Side-chain preferences of a minibinder against an Acinetobacter LprI-like protein

The starting design was a 67-residue minibinder that laid two helices and an N-terminal loop against a largely helical surface. Its target was a lysozyme inhibitor LprI-like N-terminal domain-containing protein from Acinetobacter, possibly represented by just one domain. All structures and binding outcomes described here were predicted, not measured.

Target sequence: MKRAYVFIVFSILSCGVFARDCNNAISQSDMNICANIAFKQSDKMLNDTFQKIISSKDLGFQKILKQAQRSWIKFRDDDCNVQSYPTREGSVQPMIYANCLKEKTDLRIADLNKILTCEEGDLACQLH

Starting binder: QDYLDNLPPGEKLTLAQLKAIFRDVRRITRAQGGSDEQAKENFKSYMKMYKNYLPADFDFEEIFKED

In silico complex, binder last:
Amino acid sequence: MKRAYVFIVFSILSCGVFARDCNNAISQSDMNICANIAFKQSDKMLNDTFQKIISSKDLGFQKILKQAQRSWIKFRDDDCNVQSYPTREGSVQPMIYANCLKEKTDLRIADLNKILTCEEGDLACQLH
Amino acid sequence: QDYLDNLPPGEKLTLAQLKAIFRDVRRITRAQGGSDEQAKENFKSYMKMYKNYLPADFDFEEIFKED
């Protein structure tokens, strides 16, 4: 498996305009790239969600949330190093690492969105 | 298939190998409808996984030049 096969030029309908399922990637190198791109997309959504919250909150809340987010990002990256450690000598490790990052990031986006839906003083709202 | 499969232990990726990785990243980015600017950002993100294999004189702009 020394070659990536590229289906660059087919009919008009086979161009890159339509979404591709990276789970159908042919080579491990393509699967690794696909996993990293998927993480990058989730990371952008995380940053967009964070900015929405920051723009809607007072400076005291902004300071606390920024510190929590910095700590969380560092933990995410370090924990995914731990979780991908068993694959450290294999060509699959970049994919496992990126998938871990994406999974944690998507969960964090959901948690941050709860802040956007919570009114100040709402005792029924839990920010976990 | 992986870019490190033929790299001797302790060796760094060459410019030609790095350009090949960028071409693959760009191909996949374009297939998903992304711009070439997005491909450069995707490549920078992806190369963090290979930071220990980057040559000391590594320069992203040299990778992005077309030959």

On the binder's first helix, I28 sat among target D30, I33, C34 and I37, while V25 touched target I33 and R27 paired with target D30. On the second, N42, S45, Y46 and M49 covered the target helix from N32 to K40, with M49 also reaching target P94 and Y97. The binder's loop met target S29 and S91. Each round altered the best design so far, called the reference, and was judged against it.

Round 1 combined I28V and M49N, which were expected to hurt binding badly. No reliable complex was predicted. Valine shortened a central hydrophobic side chain and asparagine made another polar, so both helices probably lost packing.

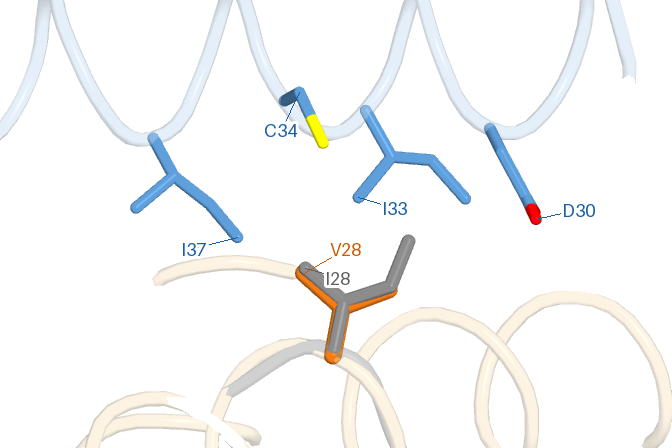
Binder I28V, overlaid on the reference pose beside target D30, I33, C34 and I37, with the old side chain gray, the new orange and target residues blue. Dashes in these pictures mark polar contacts in a single prediction; the text counts only contacts that most of the models share.

In round 2, Q32H and Y46W were also expected to hurt severely. Binder Q32 had only grazed the target, whereas Y46 had rested on target N32, I33 and N36. Tryptophan may have been too bulky there, although the variant's placement was too uncertain to tell.

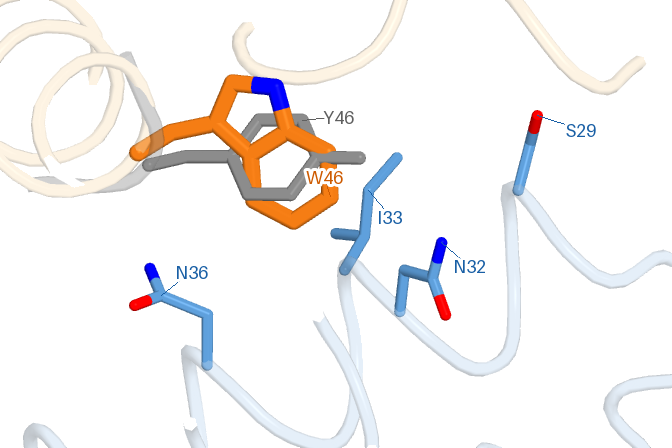
Binder Y46W with target S29, N32, I33 and N36.

Round 3 introduced A31E and Q38D, which were expected to help and were carried forward. On the first helix, A31 had brushed target V17, F18 and R20, while E31 lay against target D21 despite their shared negative charge. Binder position 38, on the second helix, made no stable contact in either form, and Y46 lost its backbone hydrogen bond to target N36. These contacts did not explain the gain.

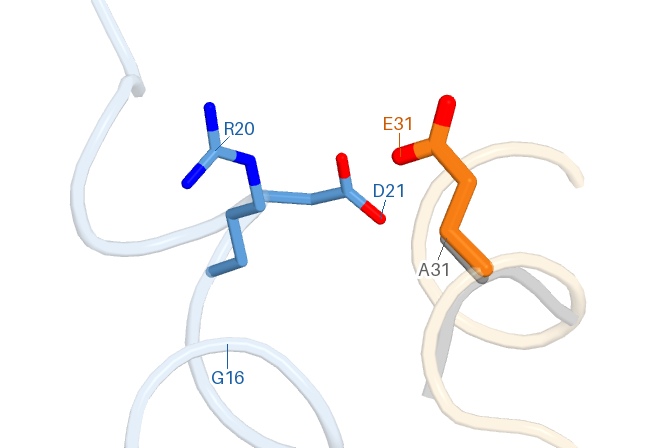
Binder A31E near target G16, R20 and D21.

E31Q and E41K, in round 4, were expected to hurt greatly. The binder lost both the contact of E31 with target D21 and a salt bridge from E41, on the second helix, to target K40. Placing one lysine near another may have added repulsion.

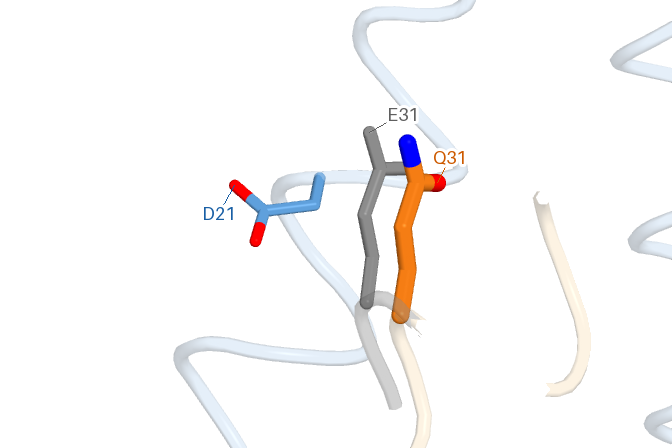
Binder E31Q and target D21.

Round 5 paired I28D with N42M and was expected to do serious harm. The binder could no longer be placed with confidence. Aspartate put a charge into a largely hydrophobic site beside target D30, a likely penalty, though replacing binder N42 against target I37 may also have mattered.

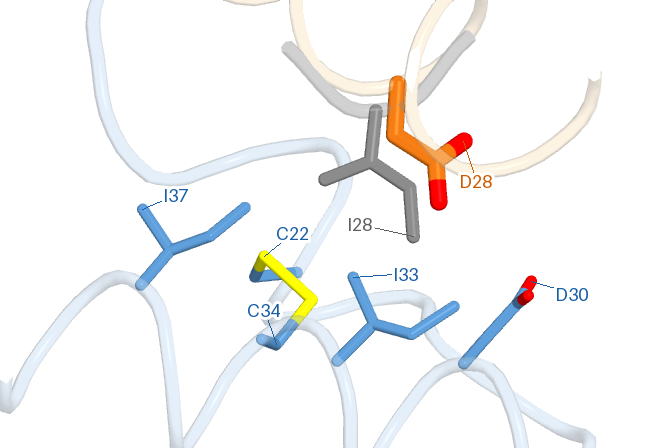
Binder I28D, overlaid on the reference pose among target D30, I33, C34 and I37.

For round 6, E31A and E41Y were expected to hurt substantially. Binder A31 still touched target D21, and Y41 replaced the salt bridge to target K40 with a hydrogen bond and packing. Keeping these contacts was apparently no substitute for one or both glutamates.

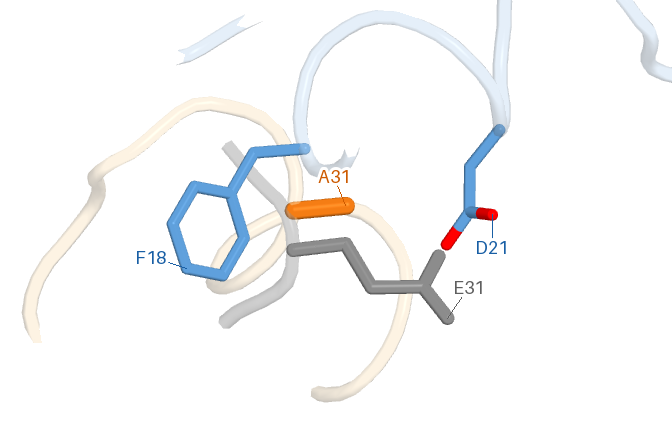
Binder E31A beside target F18 and D21.

Round 7 brought N42W and S45T, expected to hurt sharply. Binder N42 had leaned on target I37, and S45 had hydrogen-bonded to target N36 while touching K40. No dependable pose emerged, perhaps because the added bulk held the helices apart.

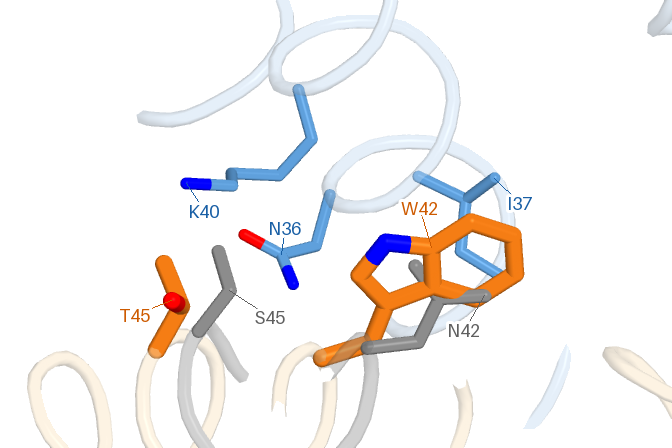
Binder N42W and S45T facing target N36, I37 and K40.

In round 8, E31V with N42D was expected to hurt. Binder V31 touched target R20 as well as D21, D42 stayed on target I37 and added a salt bridge to K40, and Q32 settled against target C22. The added contacts left the decline unexplained.

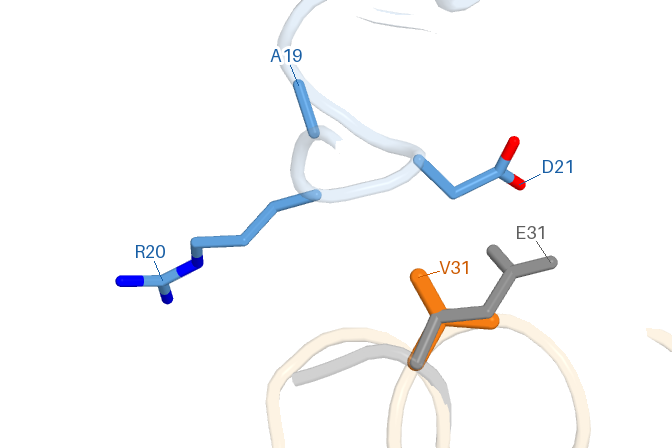
Binder E31V with target A19, R20 and D21.

D24Q and Y50N followed in round 9 and were expected to hurt heavily, leaving no convincing complex. Neutralizing D24, on the binder's first helix, might have eased repulsion from target D30. Any such relief may have been outweighed by losing the ring of Y50, which had rested on target P94 from the second helix.

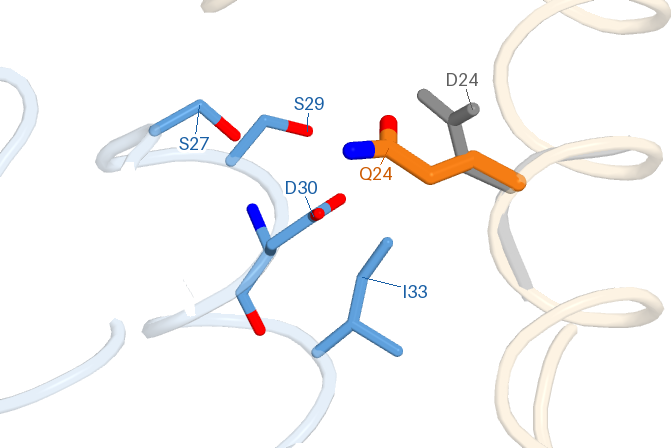
Binder D24Q, overlaid on the reference pose near target S27, S29, D30 and I33.

Round 10, with R27A and S45A, was expected to make little difference, and the reference stood. The salt bridge to target D30 and the hydrogen bond to target N36 disappeared, but the alanines touched target R20 and K40, respectively. A new salt bridge from binder D24 to target R20 may have compensated.

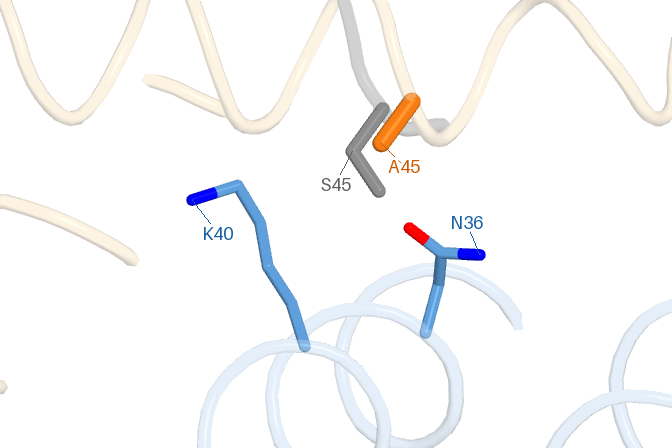
Binder S45A beside target N36 and K40.

The changes in round 11, E31H and Y46N, were expected to hurt. Binder H31 remained against target D21. N46 touched target N36 and formed a backbone hydrogen bond to it, but no longer covered target N32 and I33, suggesting that a small polar residue underfilled this site.

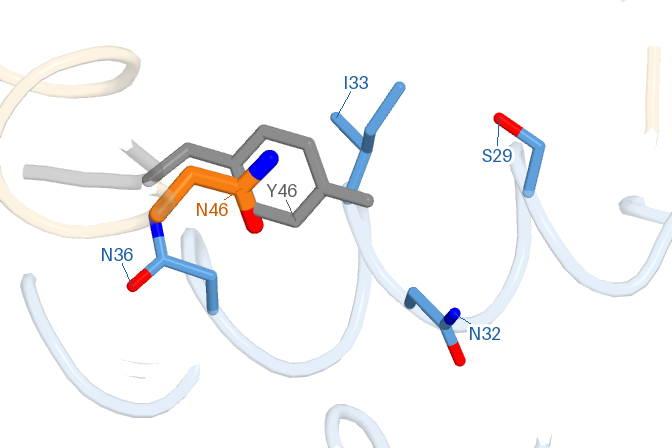
Binder Y46N with target S29, N32, I33 and N36.

Round 12 tested D5H and D24E, which were expected to hurt considerably. D5, in the binder's loop, had hydrogen-bonded to target S91, and D24 had lain near target D30. A lost bond or a closer approach of like charges was plausible, but there was no trustworthy pose to distinguish them.

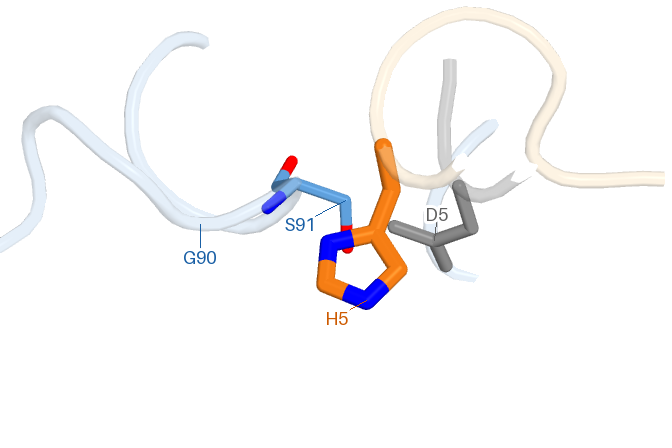
Binder D5H, overlaid on the reference pose by target G90 and S91.

From E41A and N42R, in round 13, severe harm was expected. The changes removed the binder's salt bridge to target K40 and put a long, positive side chain by target I37, near that lysine. Either could have contributed, as the binding geometry remained unresolved.

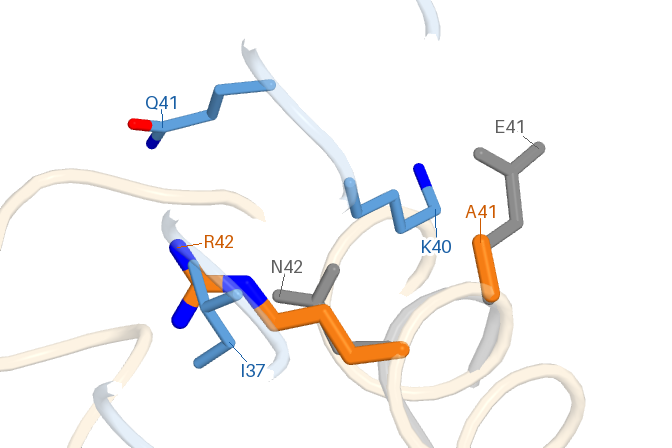
Binder N42R and E41A, overlaid on the reference pose against target I37, K40 and Q41.

Round 14 combined I28M and N42H and was expected to hurt badly, with no reliable placement. Methionine preserved hydrophobicity, so the site around target I33 and I37 may have needed isoleucine's branched shape. Alternatively, histidine may have crowded target I37.

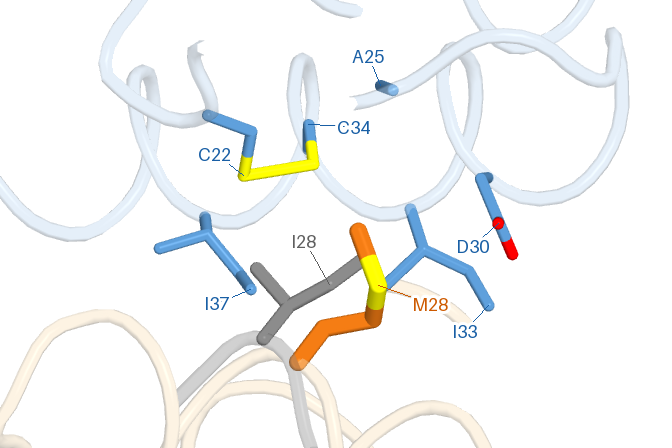
Binder I28M among target C22, D30, I33, C34 and I37.

In round 15, D5F and Y50R were expected to hurt. Binder F5 exchanged the hydrogen bond to target S91 for packing on S91 and P94, while R50 lost the tyrosine's hold on target P94. A ring supplied from the loop apparently did not make up for these losses.

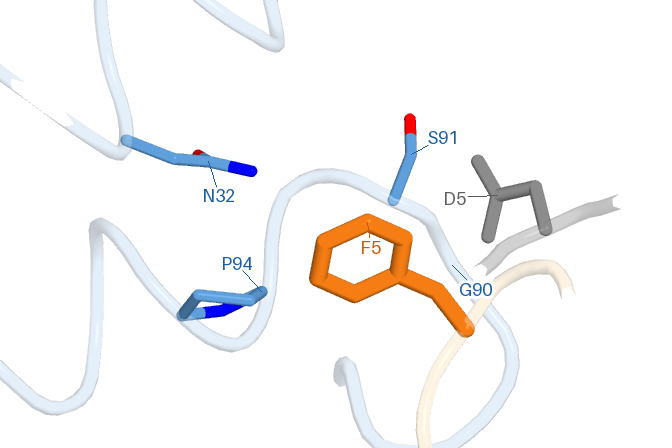
Binder D5F near target N32, G90, S91 and P94, with the old binder overlaid on the new pose.

Round 16 introduced Q32I and Y46L, which were expected to help greatly and entered the reference. Where binder Q32 had skimmed target C22, I37 and Q41, I32 lay against the hydrophobic target loop of V17, F18 and A19. Binder L46 kept tyrosine's contacts with target N32, I33 and N36 in less space. Binder Y3, L4 and E31 also gained packing on target S29, S91 and A19, respectively. Better nonpolar fit was a likely cause, although neither change was tested alone.

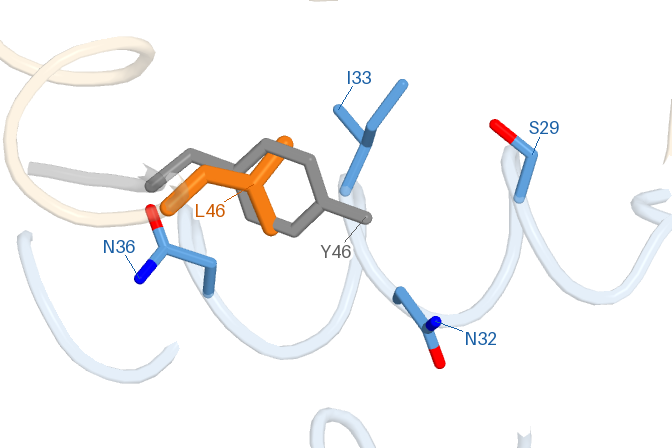
Binder Y46L with target S29, N32, I33 and N36.

M49Q and Y53L, in round 17, were expected to hurt markedly. Binder Q49 retained target P94 and Y97 and hydrogen-bonded to N36, but lost target A98. Further along that helix, L53 gave up a faint contact with target G90, and Y50 left target N32. As in round 1, a polar amide seemed a poor replacement for methionine.

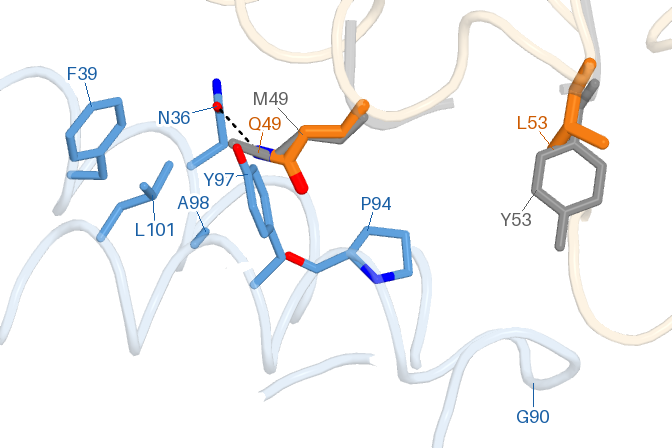
Binder M49Q and Y53L with target N36, G90, P94, Y97 and A98.

Round 18 made the changes D2G and E31D, expected to hurt substantially. Glycine removed a hydrogen bond to the backbone of target Q28, and the binder's loop shifted off target S91. Binder D31 touched target F18 but lacked glutamate's hydrogen bonds to the backbone of target R20 and D21, probably for want of reach.

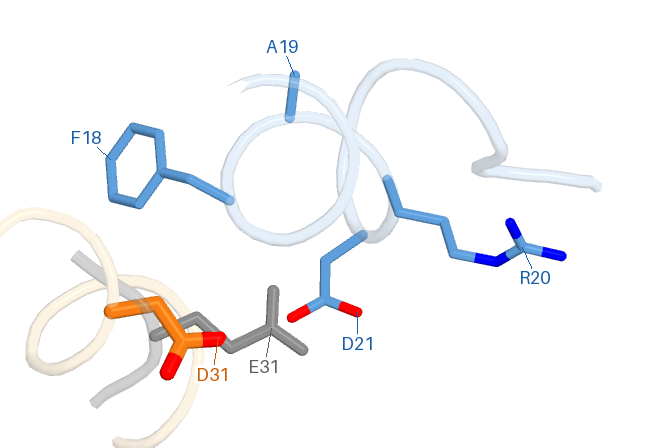
Binder E31D beside target F18, A19, R20 and D21.

In round 19, D2P and Y3K were expected to hurt severely. Binder P2 lost the hydrogen bond to target Q28, and K3 scarcely reached target S29, where tyrosine had packed. Binder L4 and D5 left target S91, and I28 left target D30, suggesting that the disturbance spread beyond the altered residues.

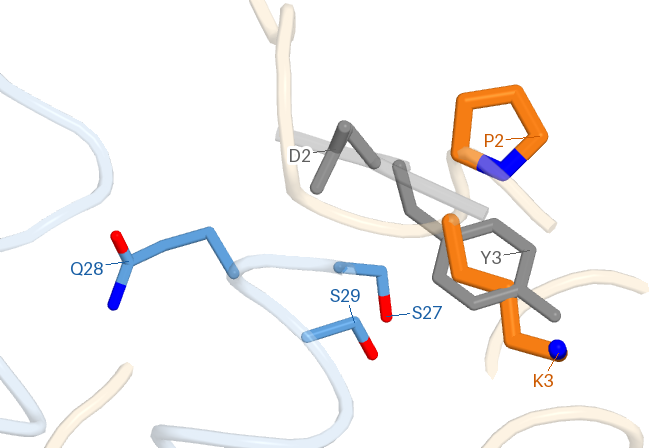
Binder D2P and Y3K near target S27, Q28 and S29.

The best design overall came from round 16 and carried A31E, Q32I, Q38D and Y46L. It was predicted to bind far better than the start, through a confidently modelled interface.

Final binder: QDYLDNLPPGEKLTLAQLKAIFRDVRRITREIGGSDEDAKENFKSLMKMYKNYLPADFDFEEIFKED

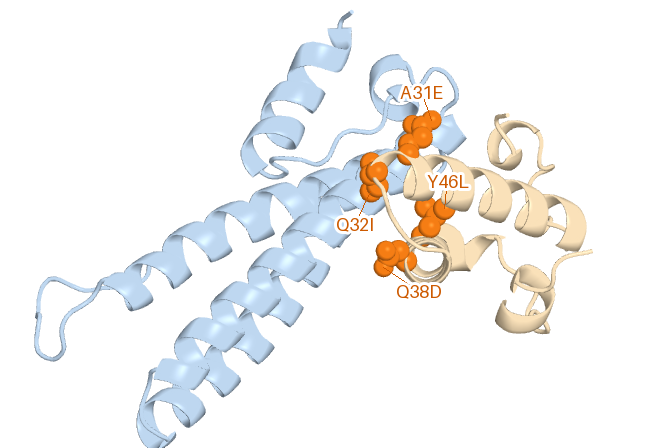
The final complex, with the target pale blue, the binder pale orange and side chains differing from the start as orange spheres.

Taken together, the predictions favored a hydrophobic core on the binder: isoleucine at 28 against target I33 and I37, isoleucine at 32 against the target's V17 to A19 loop, leucine at 46 on the target helix, and methionine at 49 and tyrosine at 50 over target P94. Around it they favored glutamate at 31, long enough to reach the target backbone, glutamate at 41 near target K40, a compact asparagine at 42, and a loop retaining D2, Y3 and D5. Binder R27 and S45 tolerated joint replacement by alanine, whereas both variants that replaced D24 fared poorly.

Because changes always came in pairs, each single-position preference remained an inference. With that limit, the predictions argued against reshaping or charging binder position 28, placing polar amides at 46, 49 or 50, adding bulk at 42 or 46, and bringing positive charge near target K40.